# Minibinder designs against a Paenibacillus LytTR domain protein

The target is a LytTR family transcriptional regulator DNA-binding domain-containing protein from Paenibacillus.

Target sequence: MKIPAFKKNSKNDEVTWVDVETDLLILTIRSGDLVIETEDGTFELPNSLDEWAAVLEPYGFERSDRNCIVKLDRIVHHDEEVKLIYFDEKADSKRLSATVSNKRWGRIKEFLKLRRQRD

Starting binder: NEEERVEMAKKFLQIIREALRNKEVDGKEHYQFLKILKEAYEKEEDPNEEIIELIEEIIEVAKSQ

In silico complex, binder last:
């Protein structure tokens, strides 16, 4: 499914079409705005995080933190000490990282364990 | 910032509507998304009727494909 996403601070209503199956990695709330991260950049969407959680659940998205939704099968690395997950191979991109709450950490670890067993 | 969020939501929906009318995107995939989105707006304490009507229009466009 492709959706239009807006470049932050664009004055010309510039849109980038984002495929939720291939492009979309992270949704977060930042200063009251819904921000999304893709491999190609950062964009904005309308509506609430709860609305997008409902829409994106069939596409393998899950809430990682109060203010964060992630695509589970795109997680590349995790760091249990700081409760972070990464979507880049070097695990050094702040933009391509997401927080995981303490209550959700066990679920994320179990998903990654099961994925490793199937690969 | 409510007015800005409403304007962004309208622009988002209008862009989807035009893409569906031009057959640039698949209406079957957007039909399910639009239904979920409509329900979310309907559950608001003060529902925005203009946005709900716009979603309903776009649902009909998506169904015709």

All structures and outcomes here are computed predictions, and none reflects a measured affinity.

## Design 1: Phe33Tyr + Ala40Glu

In the binder's second helix, Phe33 rests against target Met1, Trp52 and Val55, and Ala40 against target Glu51. With both replaced, the design is predicted to bind more weakly than the start, which remains the running best.

Tyr33 loses target Trp52, while Glu40 lies against target Glu51 and Ala54. A hydroxyl in a nonpolar patch and an acid beside another acid are both plausible costs.

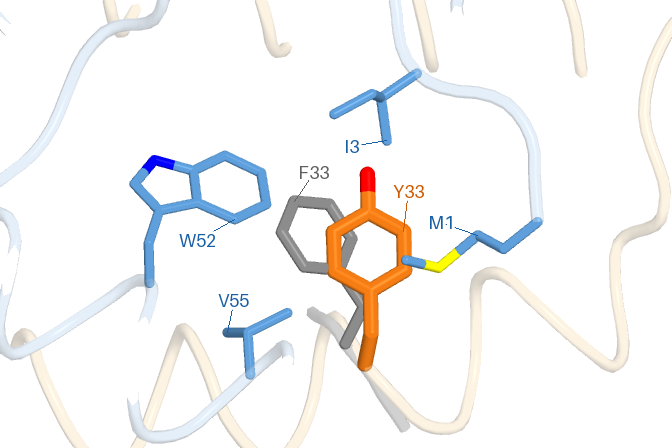
Phe33Tyr beside target Met1, Ile3, Trp52 and Val55, with the old side chain gray, the new one orange and target residues blue. In every panel, a dashed line is a polar contact in that particular model; the text goes by what most predictions agree on, which may be fewer bonds.

## Design 2: Met8Ala + Glu29Asp

Met8, in the first helix, covers target Phe6, Glu44, Leu45 and Pro46. Glu29, in the second, touches target Met1 and hydrogen-bonds to its backbone. The modelled interface deteriorates, and neither replacement is kept.

Ala8 only grazes target Pro46, and Asp29 lacks the hydrogen bond. Uncovering the largely nonpolar patch probably contributes.

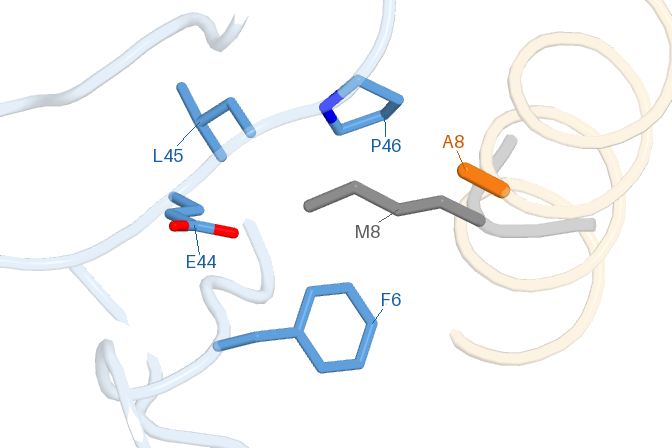
Met8Ala with target Phe6, Glu44, Leu45 and Pro46.

## Design 3: Lys11Arg + Ile36Ala

Binder Lys11 lies against target Phe6 and forms a salt bridge with target Asp13, while binder Ile36 touches target Ala54 and Val55. This pair is predicted to bind more tightly and becomes the running best.

Arg11 keeps only target Phe6, and Ala36 only target Val55. These reduced contacts do not explain the gain, and neither replacement can be credited alone.

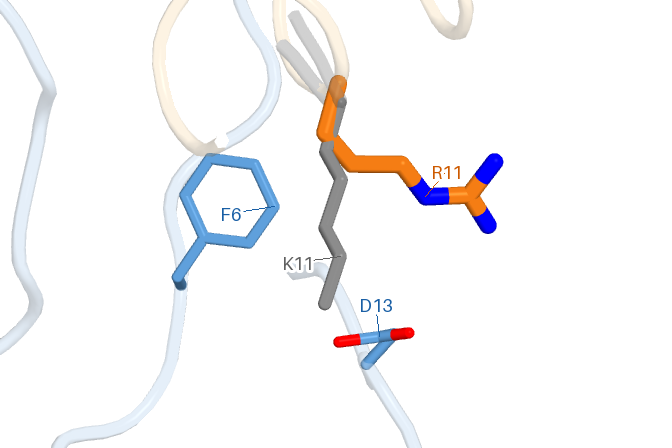
Lys11Arg with target Phe6 and Asp13.

## Design 4: Phe12Lys + Glu29Trp

Phe12, in the first helix, sits among target Ile3, Pro4, Phe6, Leu45, Pro46 and Trp52. Binder Glu29 touches target Met1, near target Glu21. Predicted binding is much weaker, so the pair is dropped.

The binder cannot be placed reliably on the target. Putting a charge into the hydrophobic pocket is a likely cause, though the bulky Trp29 may contribute.

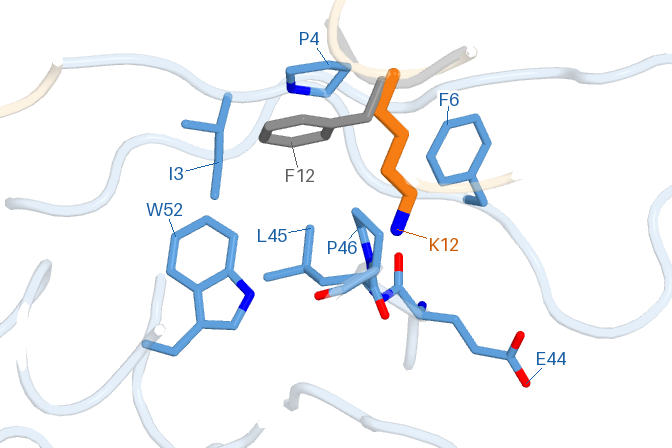
Phe12Lys, overlaid on the earlier design's pose, with target Ile3, Pro4, Phe6, Leu45, Pro46 and Trp52.

## Design 5: Arg11Trp

Arg11, in the binder's first helix, leans on target Phe6. With tryptophan there, the modelled interface deteriorates sharply, and Design 3 stays the running best.

Trp11 touches target Phe6 and Val15, but binder Phe12 and Ile15 both lose Phe6. The rigid ring seems to disrupt its neighbours' packing, and it also removes a positive charge near target Asp13.

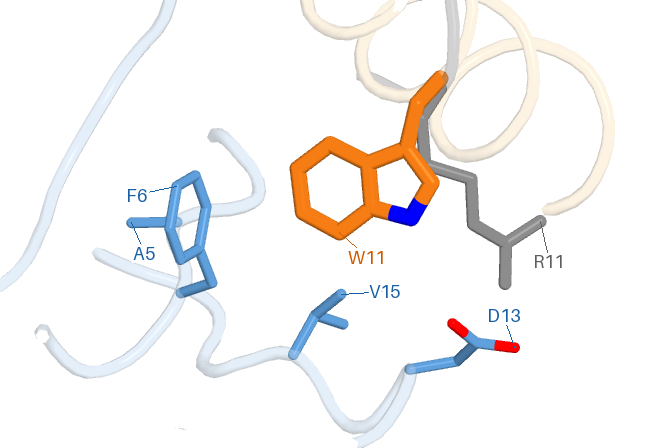
Arg11Trp with target Phe6, Asp13 and Val15.

## Design 6: Glu29Ile + His30Val

Binder Glu29 touches target Met1. Its neighbour His30 contacts target Met1 and Lys2 and hydrogen-bonds to the Lys2 backbone. The design is predicted to bind far more weakly and is set aside.

Ile29 still meets target Met1, but Val30 has no stable contact. Valine's side chain cannot hydrogen-bond, so the hold on the target's N-terminus probably loosens.

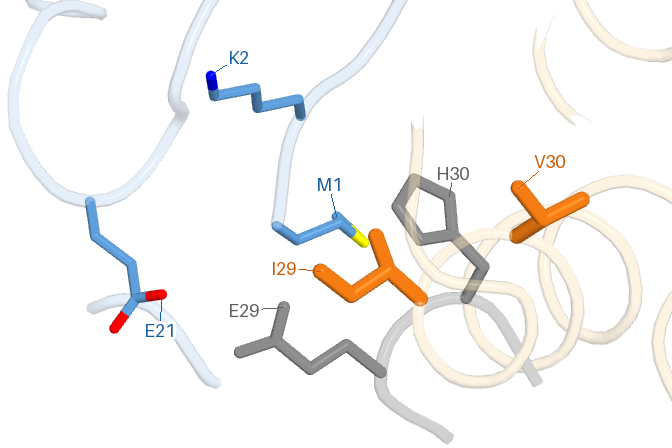
Glu29Ile + His30Val with target Met1, Lys2 and Glu21.

## Design 7: Phe12Ala

Binder Phe12 fills the pocket lined by target Ile3, Pro4, Phe6, Leu45, Pro46 and Trp52. Trimming it to alanine makes the modelled interface deteriorate greatly, so phenylalanine stays.

Ala12 reaches only target Phe6, and new contacts elsewhere do not compensate. As the sole replacement, it points to this ring as a hydrophobic anchor.

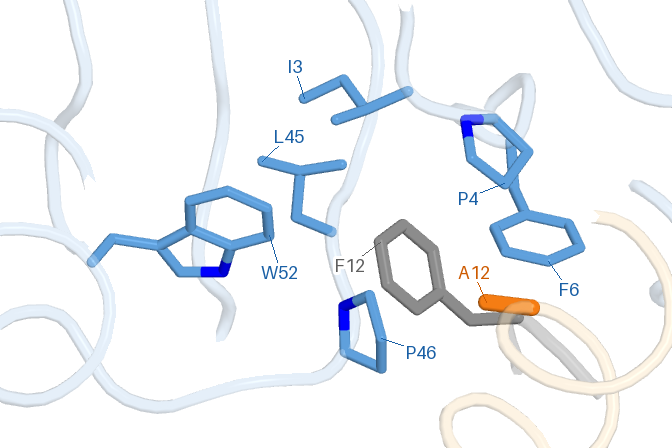
Phe12Ala with target Ile3, Pro4, Phe6, Leu45, Pro46 and Trp52.

## Design 8: Phe12Arg + Ala36Tyr

Phe12 occupies that same pocket, and Ala36, in the binder's second helix, touches target Val55. Much weaker binding is predicted, leaving the running best unchanged.

No dependable binding arrangement emerges. Like lysine, arginine is probably costly to bury here, although crowding by Tyr36 cannot be excluded.

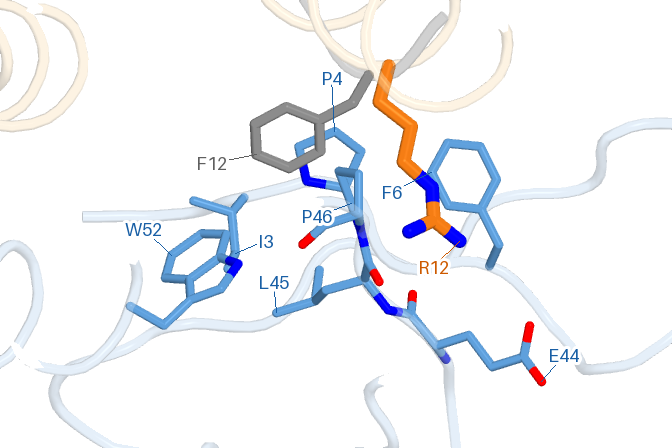
Phe12Arg, overlaid on the earlier design's pose, with target Ile3, Pro4, Phe6, Leu45, Pro46 and Trp52.

## Design 9: Phe12Tyr + Phe33Leu

Binder Phe12 and Phe33 share target Ile3 and Trp52, and Phe33 also touches target Met1 and Val55. The modelled interface deteriorates severely, and both phenylalanines are retained.

Tyr12 hydrogen-bonds to the backbone of target Pro4 but loses Ile3 and Trp52. Leu33 loses target Met1 and Ile3. One polar bond apparently cannot offset the missing nonpolar packing.

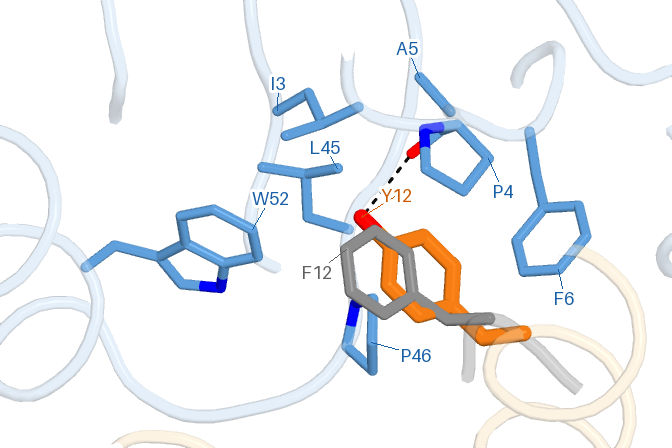
Phe12Tyr with target Ile3, Pro4, Phe6, Leu45, Pro46 and Trp52.

## Design 10: Met8Phe + Ile51Val

Binder Met8 lies across target Phe6, Glu44, Leu45 and Pro46, whereas Ile51, in the binder's third helix, makes no lasting target contact. The modelled interface improves, making this the running best.

Phe8 covers the same residues, and Val51 stays off the interface. Binder Tyr41 switches from target Asn47 to Glu51, and binder Glu44 gains a hydrogen bond to target Ser48. A flat ring may fit the patch better than flexible methionine, but its effect is not isolated.

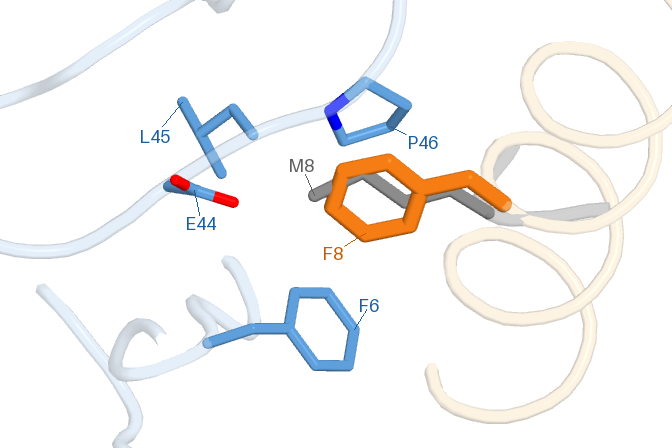
Met8Phe with target Phe6, Glu44, Leu45 and Pro46.

## Design 11: Tyr41His

Tyr41, in the binder's second helix, rests against target Glu51. The histidine variant is predicted to bind more tightly and takes over as the running best.

His41 keeps that contact and adds a hydrogen bond to target Glu51. The smaller ring probably positions a donor well for the carboxylate.

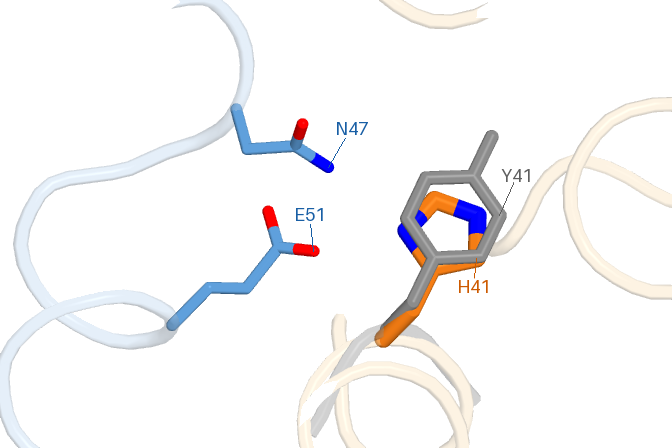
Tyr41His with target Asn47 and Glu51.

## Design 12: Ala9Lys + Ile16Thr

In the first helix, Ala9 only brushes target Pro46 and Asn47, and Ile16 contacts target Pro4. Predicted binding is essentially unchanged, so Design 11 remains the running best.

Lys9 lies against target Pro46, hydrogen-bonds to the Asn47 backbone and forms a salt bridge with Glu51. Thr16 nearly loses target Pro4. The gains and losses may cancel.

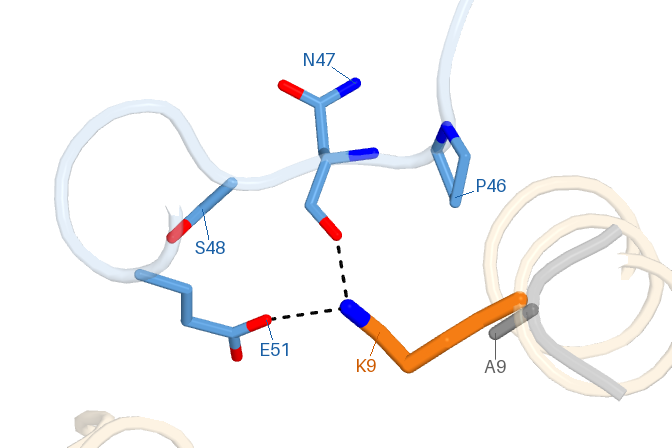
Ala9Lys with target Pro46, Asn47, Ser48 and Glu51.

## Design 13: Ile15Ala + His41Arg

Ile15, in the binder's first helix, touches target Pro4, Phe6 and Trp17, and binder His41 hydrogen-bonds to target Glu51. This design is predicted to bind more weakly and is not carried forward.

Ala15 keeps only target Pro4. Arg41 forms a salt bridge with target Glu51 and a hydrogen bond to Asn47, but binder Glu44 loses its bond to target Ser48. Either the reduced packing or this polar rearrangement could be responsible.

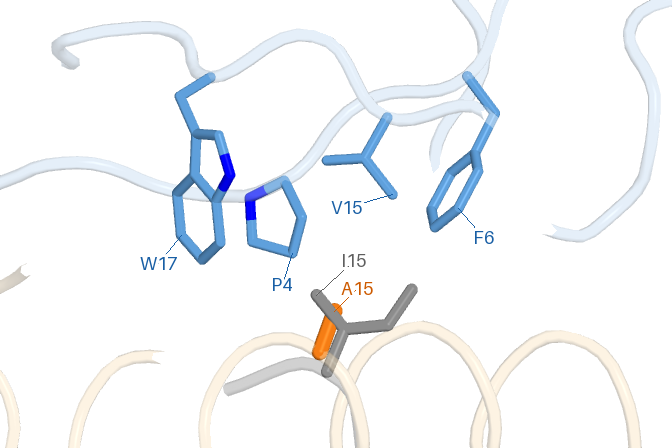
Ile15Ala with target Pro4, Phe6, Val15 and Trp17.

## Design 14: Asn48Ser

Binder Asn48 sits in a loop with no persistent target contact. The modelled interface holds level, and the running best keeps asparagine.

The serine also stays clear of the target, which likely explains the indifference.

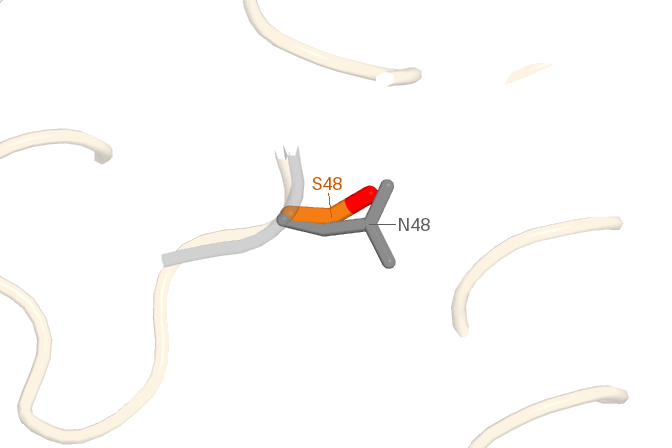
Asn48Ser, with no target residue near enough to draw.

## Design 15: Phe8Ile + Ala40Trp

Binder Phe8 covers target Phe6, Glu44, Leu45 and Pro46, and binder Ala40 sits against target Glu51. The pair is predicted to bind much more weakly and is discarded.

Ile8 reaches only target Pro46. Trp40 spreads over target Asp50, Glu51 and Ala54, while binder Leu37 loses target Val55. A shorter side chain likely leaves one patch uncovered, while a larger one may crowd the target's helix.

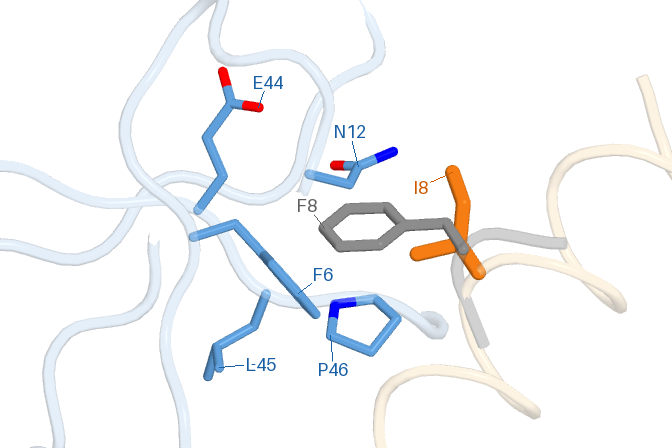
Phe8Ile with target Phe6, Glu44, Leu45 and Pro46.

## Design 16: Ala9Thr + Ala40Leu

Binder Ala9 skims target Pro46 and Asn47, and binder Ala40 touches target Glu51. The modelled interface deteriorates steeply, so both alanines stay.

Thr9 hydrogen-bonds to target Asn47, and Leu40 extends to target Ala54. Binder His41 trades its bond to target Glu51 for one to Asn47, and binder Phe33 and Leu37 lose some packing. Bulk at position 40 may shift the second helix, though it is never tested alone.

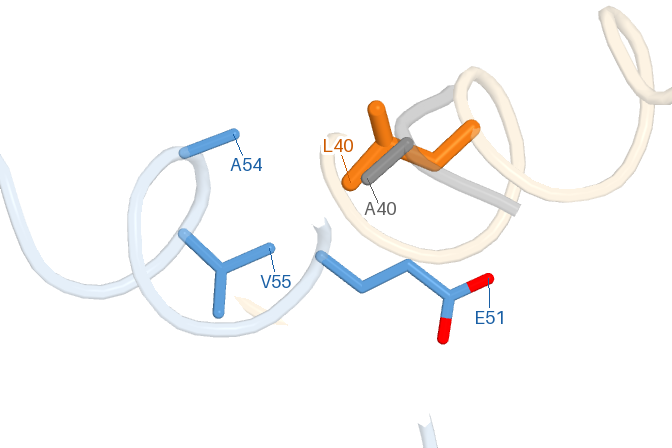
Ala40Leu with target Glu51, Ala54 and Val55.

## Design 17: Phe8Tyr + Glu44Asp

Binder Phe8 contacts target Phe6, Glu44, Leu45 and Pro46. The binder's own Glu44, in a loop, hydrogen-bonds to target Ser48 near the acidic Asp50 and Glu51. Weaker binding is predicted, and the running best stands.

Tyr8 loses target Glu44. The shorter Asp44 loses the Ser48 bond yet stays near target Glu51, so it may keep the repulsion without the benefit.

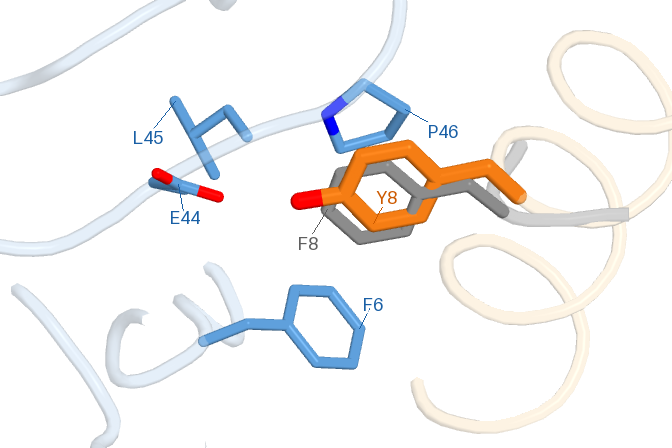
Phe8Tyr with target Phe6, Glu44, Leu45 and Pro46.

## Design 18: Ile15Ala + Glu44Met

Binder Ile15 touches target Pro4, Phe6 and Trp17, while binder Glu44 bonds to target Ser48 close to Asp50 and Glu51. The modelled interface is about as good as before, and neither replacement is adopted.

Ala15 again keeps only target Pro4. Met44 rests on target Glu51, shedding both the hydrogen bond and the charge repulsion. That relief may offset lost packing, or Ile15 may matter little, which would implicate Arg41 in Design 13.

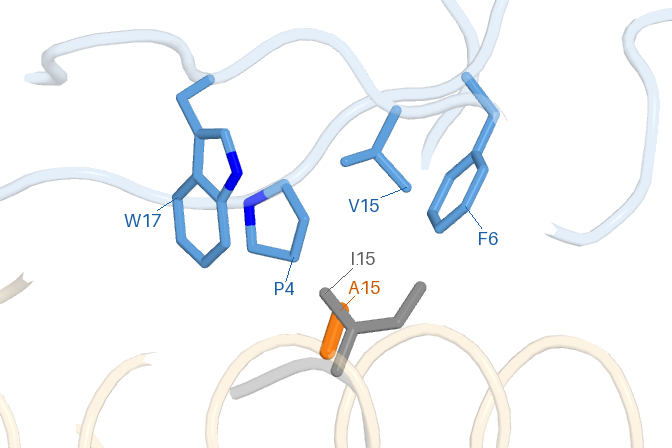
Ile15Ala with target Pro4, Phe6, Val15 and Trp17.

## The final design and what the predictions favor

Design 11 is the overall best. It carries Met8Phe + Lys11Arg + Ile36Ala + Tyr41His + Ile51Val and is predicted to bind far more tightly than the start, with a confidently modelled interface.

Final binder: NEEERVEFAKRFLQIIREALRNKEVDGKEHYQFLKALKEAHEKEEDPNEEVIELIEEIIEVAKSQ

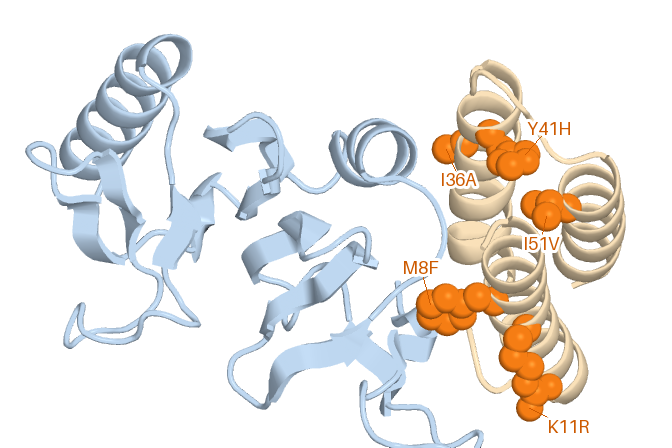
The final complex, with the target pale blue, the binder pale orange and the side chains that differ from the start as orange spheres.

The predictions favor a hydrophobic center built on binder Phe12, in the pocket around target Pro4, Phe6, Pro46 and Trp52. Every design that puts a smaller, charged or hydroxyl-bearing residue there fares much worse. Phenylalanine also appears best among the residues tried at binder position 8, over target Phe6 and Leu45, and at 33, against target Met1, Trp52 and Val55, though this evidence comes from paired replacements.

Around that center, the models favor well-placed polar groups on the binder: His30 for the backbone of target Lys2, His41 for target Glu51, and Arg11, which forms a salt bridge with target Asp13 in the final model. Small residues at 36 and 40 seem to suit the target's helix. The predictions argue against tryptophan at 11, bulk or an acid at 40, and new polar contacts that come at the expense of the central packing.